The target is a DUF3572 domain-containing protein from Paracoccaceae, or possibly one domain of it. Its binding site is a mostly helical surface that mixes nonpolar and charged side chains, and the starting design is a 93-residue helical minibinder. All structures and binding effects described here are computed, and none is measured.

Target sequence: MAPRRDSSLTLSEAETVALQALDYIAGTDDLLHVFVNATGIEAARLPGAAQDPEFLAAVLDFVLMDDAWVLGCAEAAGIVPEAVPRARAALPGGTLPNWT

Starting binder sequence: SEEERREFRRRLRRSFREFLRRYGRIRPKYRDAYEEFAEEVLEAIERGELNEESFRELLEKLEDDIERLVIAISIIVILLRNVREFREFLRRQ

In silico complex, binder last:
């Protein structure tokens, strides 16, 4: 059996998609304000935060709240929209079930 | 190596210009300030002087908290996407 499916992302690939999503948020003025209000992120903290897989997962969680944002991000980044939820699944908390 | 550093700088400069073109369409009022900021970051990287403290000092030259956030995100994204060794450098700072 082949070891990988084409739809799977490595951690590094998932982190790249999350950074592309963050770039989309920053370039979309109405989203940036919503994101800042939701996270409280400060510019000086970004070098550390952008390398934190949990923060990157939160970025993707933000974008995934709205299909239009997912599509906008994917278009801007030149990736398929399905790469966004795949990247989320490859980051911390993406493989854990939500317990009811 | 020296050639790898020059290639890295060329990639970064190209990426910063592409960002500035996109950002200038959205927020043209701040284009010149961001171009100047990007050049200062490039120069700091070339001298090995970029760290969290120096990045913060460069950001303080920008007048607007949102402006700081936009440019900080874009530059960090560009750096982290283009060079694994730079990601390790940032992680160790």
């Amino acid at each position: 059996m082949a070891p990988r499916r084409d739809s799977s992302l490595t951690l590094s690939e998932a982190e790249t998609v999350a950074l592309q999503a963050l770039d989309y948020i920053a370039g979309t003025d109405d989203l940036l304000h919503v994101f800042v209000n939701a996270t409280g992120i400060e510019a000086a903290r970004l070098p550390g935060a952008a390398q934190d897989p949990e923060f990157l997962a939160a970025v993707l969680d933000f974008v995934l709240m709205d299909d239009a944002w997912v599509l906008g991000c994917a278009e801007a980044a030149g990736i398929v929209p399905e790469a966004v939820p795949r990247a989320r699944a490859a980051l911390p908390g993406g493989t854990l079930p939500n317990w009811t | 190596s020296e050639e790898e550093r020059r290639e890295f700088r060329r990639r970064l400069r190209r990426s910063f210009r592409e960002f500035l073109r996109r950002y200038g369409r959205i927020r043209p009022k701040y284009r010149d300030a961001y171009e100047e900021f990007a050049e200062e970051v490039l120069e700091a990287i070339e001298r090995g002087e970029l760290n969290e403290e120096s990045f913060r000092e460069l950001l303080e030259k920008l007048e607007d908290d949102i402006e700081r956030l936009v440019i900080a995100i874009s530059i960090i994204v560009i750096l982290l996407r283009n060079v694994r060794e730079f990601r390790e450098f940032l992680r160790r700072q």

The first candidate combines A72E and L90I in the binder's helix 4, and predicted affinity decreases. Ala72 lies just within reach of target Ala43 and Leu46, and Leu90 grazes target Gln51. The candidate cannot be placed reliably on the target. A carboxylate beside nonpolar residues may be costly, but the two substitutions cannot be separated, and neither is kept.

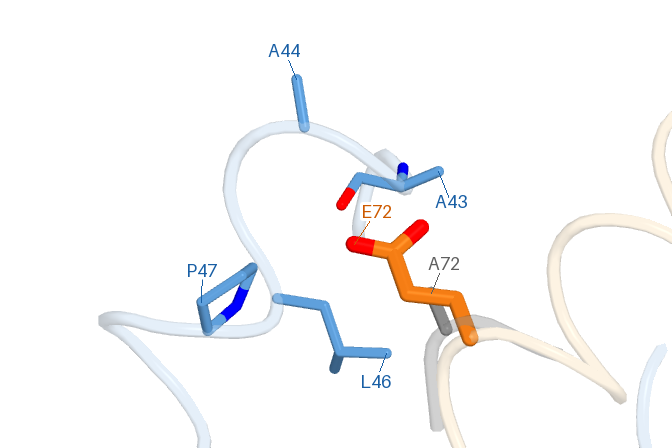
A72E near target Ala43, Ala44, Leu46 and Pro47, with the old side chain gray, the new one orange and target residues blue. These views use one predicted model apiece and draw its polar contacts as dashes; the text follows the consensus of the predictions, so the two can differ.

With F19G in helix 1 and A44L in helix 2, predicted affinity increases sharply. Neither binder position touches the target consistently before or after, and binder Arg56 loses its contact with target Ala44. The contacts do not explain the gain, which may come from the binder's internal packing. This candidate becomes the incumbent, carrying both substitutions.

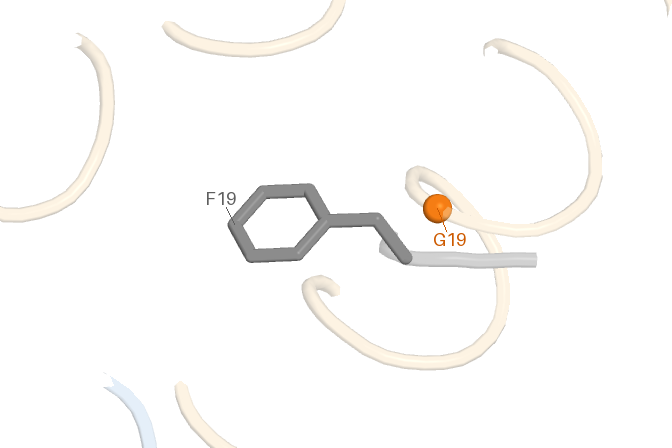
F19G, with no target residue close enough to be drawn.

I76E, in helix 4, brings a large decrease in predicted affinity. Ile76 rests against target Pro47, whereas the glutamate version has no dependable binding pose. A proline ring offers a charged group no partner, which probably favors the isoleucine. The incumbent stays.

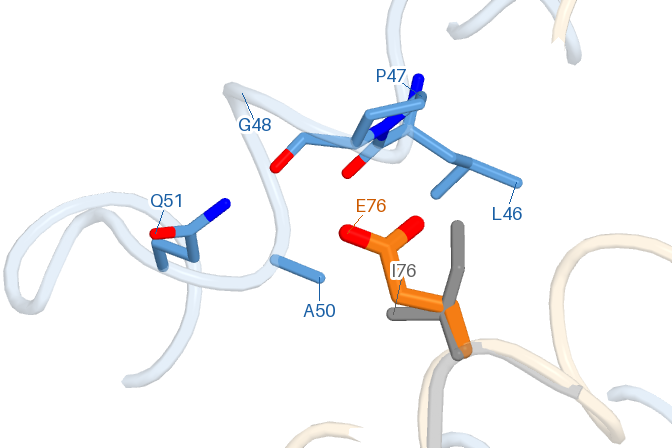
I76E beside target Leu46, Pro47, Ala50 and Gln51.

Next door, V77I decreases predicted affinity. Ile77 keeps the valine's contacts with target Leu19 and Asp23 and adds Leu22. However, binder Arg81 leaves target Gln20, and the salt bridge from binder Arg84 to target Glu15 breaks. The extra bulk may nudge the helix away, and valine is retained.

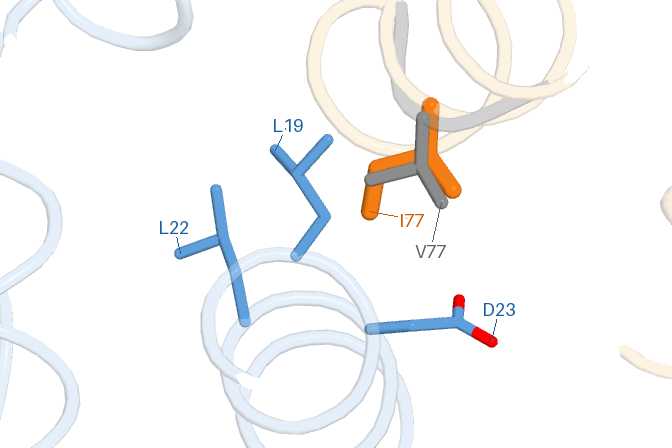
V77I with target Leu19, Leu22 and Asp23.

Predicted affinity also decreases with L59I in helix 3. Both side chains meet target Ala43, and new contacts appear elsewhere, including a hydrogen bond from binder Glu52 to the backbone of target Gly48. The contacts leave the decrease unexplained, though a β-branched residue generally suits a helix less well. Leu59 stays.

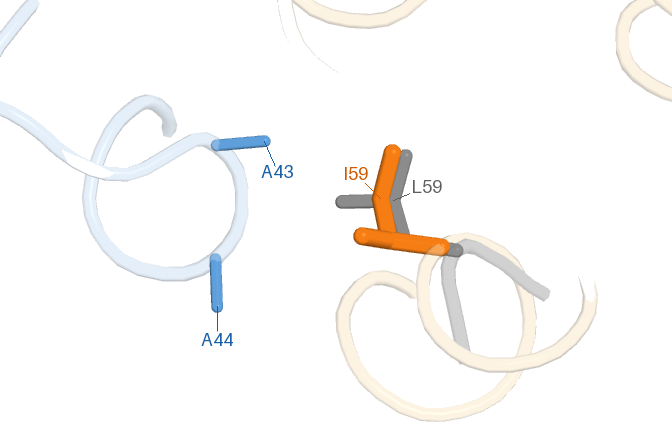
L59I next to target Ala43 and Ala44.

The E52P candidate shows a steep decrease in predicted affinity and is dropped. Glu52, in helix 3, leans on target Pro47, while the proline makes no lasting contact. Binder Tyr23 gains a hydrogen bond to target Asp23, but binder Arg84 loses its salt bridge. Proline's constrained backbone may alter how the helix sits.

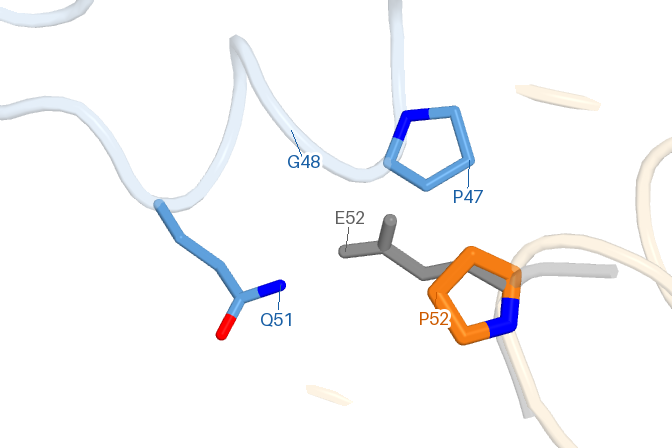
E52P near target Pro47, Gly48 and Gln51.

For L69I in helix 4, predicted affinity decreases. Leu69 fits among target Leu32, Ala43 and Leu46; the isoleucine keeps Ala43 but trades both leucines for Val36. Since the two isomers are similarly hydrophobic, shape probably matters here. The incumbent is unchanged.

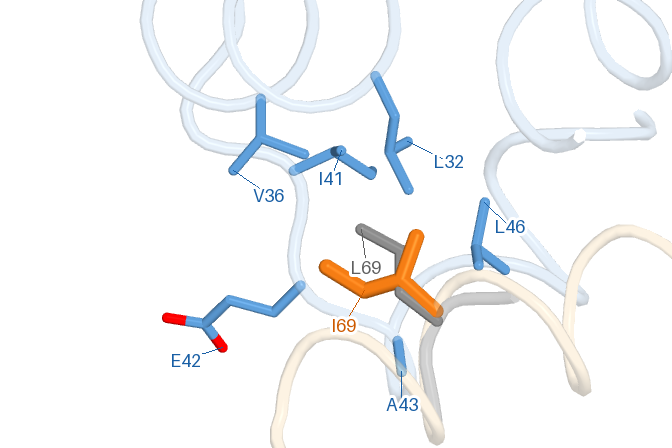
L69I among target Leu32, Val36, Ala43 and Leu46.

Y23F removes a hydroxyl from helix 1, and predicted affinity increases. Neither ring makes a persistent target contact, so the interface offers no direct explanation. Phenylalanine may sit more comfortably within the binder. The substitution joins the incumbent.

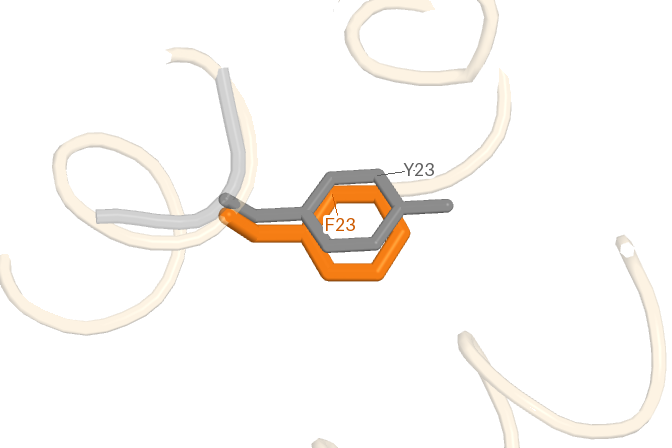
Y23F, with no target residue near enough to show.

A large decrease in predicted affinity follows V70G in helix 4. Valine and glycine alike only skim target Ala26 and Leu32, while binder Ile66 and Leu69 gain contacts with target His33 and Val36, respectively. Glycine may loosen the helix or leave a cavity, costs that these contacts would not reveal. Val70 remains.

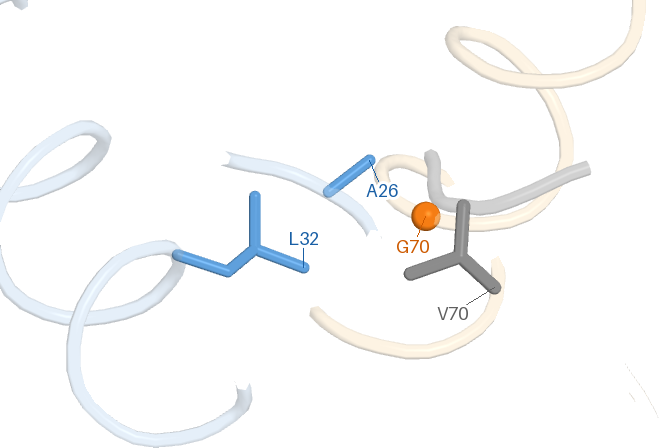
V70G near target Ala26 and Leu32.

With L69E, predicted affinity decreases sharply. The glutamate touches only target Val36, giving up Leu32, Ala43 and Leu46. Contacts shift around it, and binder Val77 loses target Leu19. This nonpolar patch appears to accept charge even less readily than a change of shape, and the candidate is discarded.

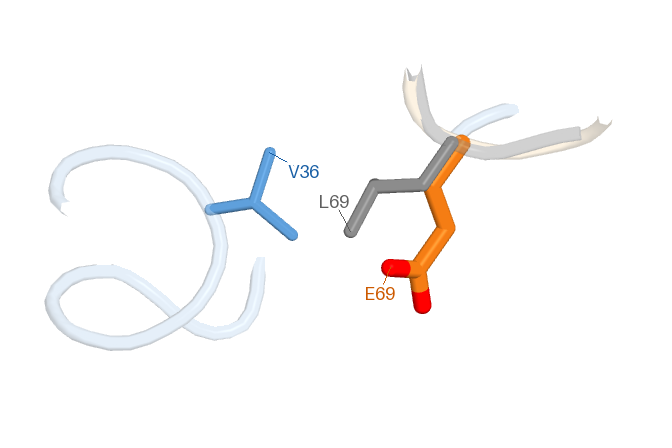
L69E with target Val36, the old binder laid onto the new pose.

Pairing I76E with L80M, both in helix 4, decreases predicted affinity by a wide margin. Glu76 here lies against target Pro47 and Ala50, and Met80 preserves the leucine's contacts with target Leu19, Ala50 and Gln51. The earlier result for I76E alone suggests that the charge could account for the loss, leaving methionine's effect unknown. Neither is adopted.

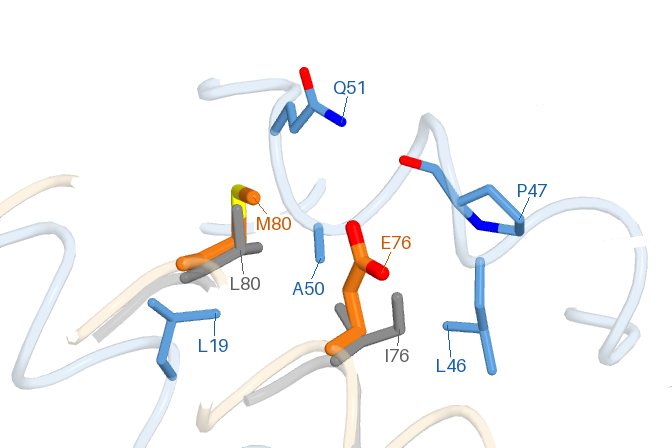
I76E and L80M with target Leu19, Leu46, Pro47, Ala50 and Gln51.

In a binder loop, R27K decreases predicted affinity. Arg27 forms a salt bridge with target Asp29 and a hydrogen bond to the backbone of target Ala26. Lysine keeps the bridge and touches target Gly27, but loses the hydrogen bond. Arginine's broad guanidinium group seems better able to serve both partners, and it stays.

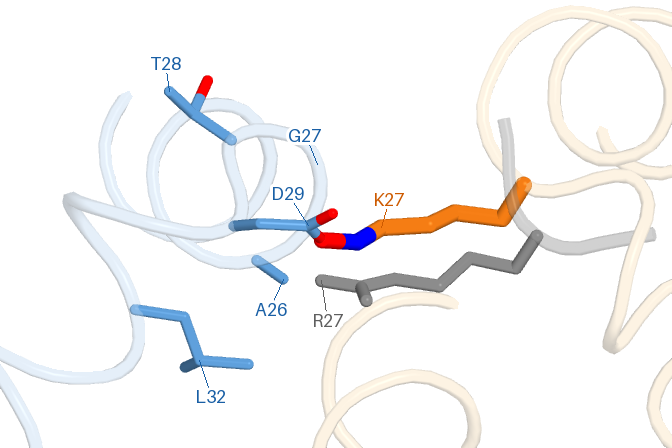
R27K beside target Ala26, Gly27 and Asp29.

Predicted affinity increases with R84I in helix 4. The salt bridge to target Glu15 gives way to glancing contacts with target Ser12, Glu15, Thr16 and Leu19. Binder Leu59 gains target Ala44, and binder Arg81 gains target Leu19. A compact nonpolar side chain may let the helices settle more closely. This candidate is the new incumbent.

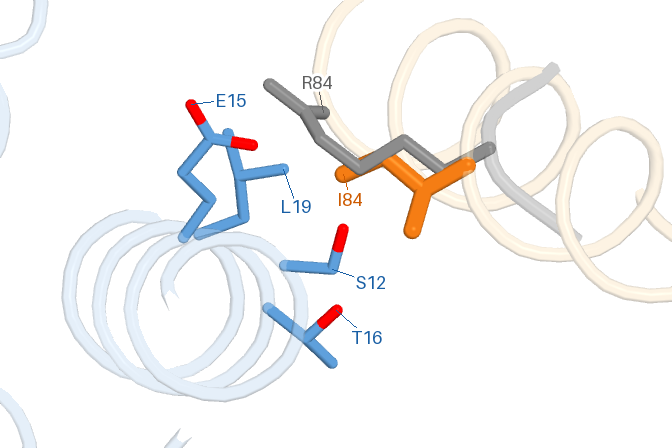
R84I with target Ser12, Glu15, Thr16 and Leu19.

Applied to this incumbent, V70G again decreases predicted affinity, though less steeply. Position 70 remains at the fringe of target Ala26 and Leu32, and the binder gains contacts elsewhere. The repeated loss suggests that valine supports the binder's own structure, and it is kept.

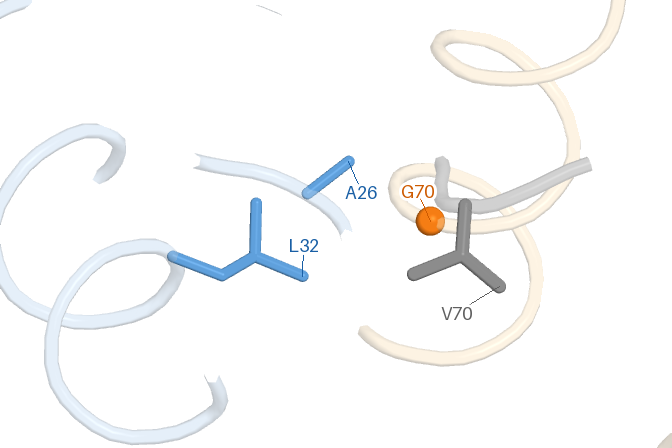
V70G alongside target Ala26 and Leu32.

The L80Q candidate increases predicted affinity and replaces the incumbent. Glutamine retains the leucine's contacts with target Leu19, Ala50 and Gln51. Binder Phe55, Ile76 and Ile84 gain contacts with target Ala44, Leu46 and Ser12, respectively, while binder Ile26 loses target Gly27. An amide may suit this partly polar spot, although no new hydrogen bond is evident.

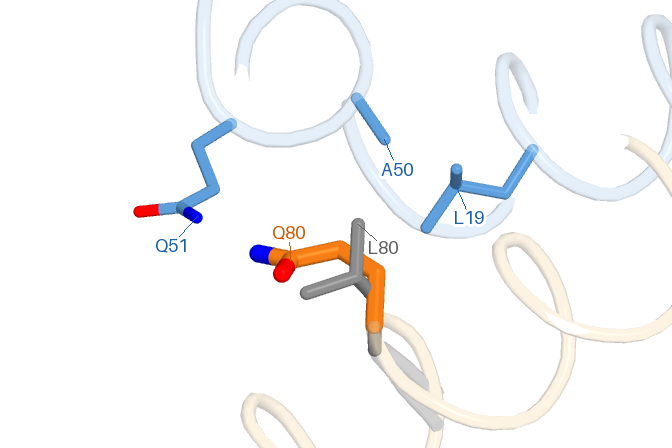
L80Q among target Leu19, Ala50 and Gln51.

L59F leads to a decrease in predicted affinity. Leu59 covers target Ala43 and Ala44, but the phenylalanine holds on to neither, and the salt bridge from binder Arg87 to target Glu15 disappears. The ring may fit poorly against these small residues. Leucine is retained.

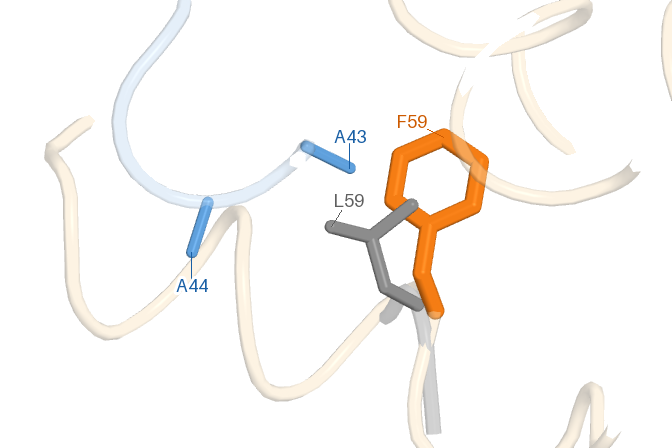
L59F near target Ala43 and Ala44.

When R27L and F55E are made together, predicted affinity decreases greatly. Leucine cannot reproduce Arg27's bonds to target Ala26 and Asp29, and glutamate replaces a helix 3 ring that lies on target Ala44 and Pro47. The resulting pose is too uncertain to interpret. Either substitution could be responsible, and both are set aside.

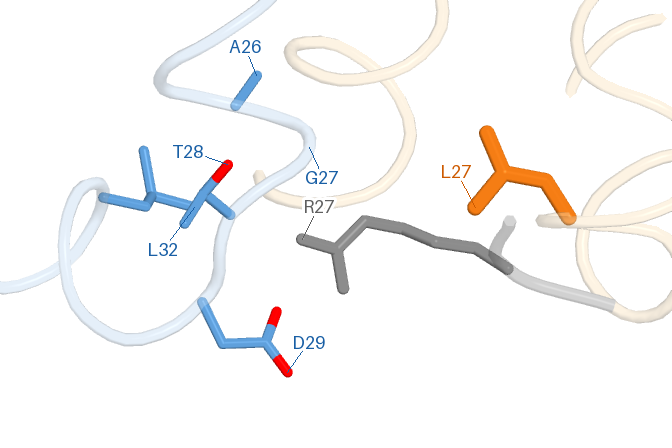
R27L near target Ala26, Gly27 and Asp29, the variant laid onto the earlier design's pose.

I84Q produces a large decrease in predicted affinity. Ile84 touches target Ser12, whereas glutamine forms a hydrogen bond to target Thr16. Meanwhile binder Gln80, Arg81 and Arg87 lose their contacts with target Gln51, Gln20 and Glu15, respectively. As with arginine here, a polar bond seems to be worth less than the fit isoleucine allows. The incumbent stands.

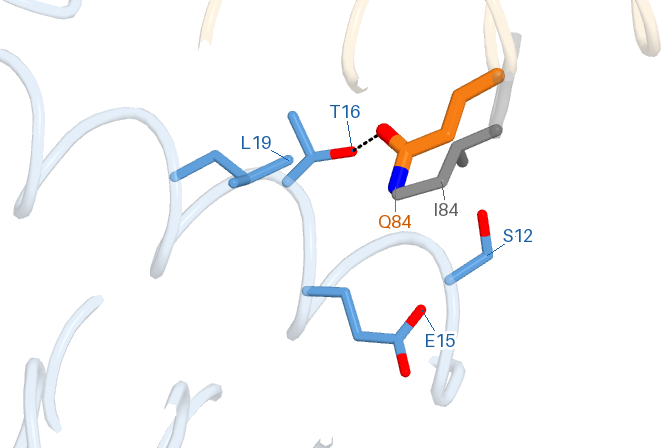
I84Q with target Ser12, Glu15, Thr16 and Leu19.

The best design overall carries F19G, Y23F, A44L, L80Q and R84I. Its predicted affinity is far higher than that of the starting design, and its interface is modelled with confidence.

Final binder sequence: SEEERREFRRRLRRSFREGLRRFGRIRPKYRDAYEEFAEEVLELIERGELNEESFRELLEKLEDDIERLVIAISIIVILQRNVIEFREFLRRQ

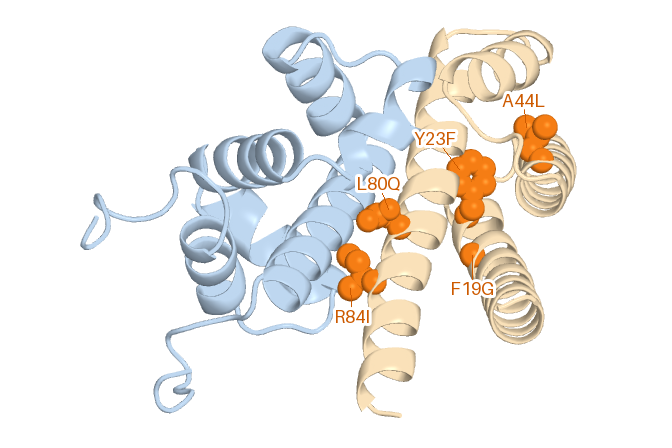
The final complex, with the target pale blue, the binder pale orange and side chains that differ from the start as orange spheres.

Against this target, the predictions favor a nonpolar, closely fitted center on the binder's helix 4: leucine at 69 by target Leu32 and Ala43, isoleucine at 76 by target Leu46 and Pro47, and valine at 77 by target Leu19. Binder Ile73 and Phe55 also contribute contacts, though neither is varied alone. On helix 3, leucine suits position 59 over target Ala43 and Ala44.

Around that center, the predictions favor arginine at binder position 27 for target Asp29 and the Ala26 backbone, glutamine at 80 and isoleucine at 84, with binder Arg87 pairing with target Glu15. Away from the interface, they favor Phe23 and the Gly19 and Leu44 pair in the binder. They disfavor charge at binder positions 69 and 76, glycine at 70, proline at 52, glutamine at 84, and even modest changes of shape at 59, 69 and 77.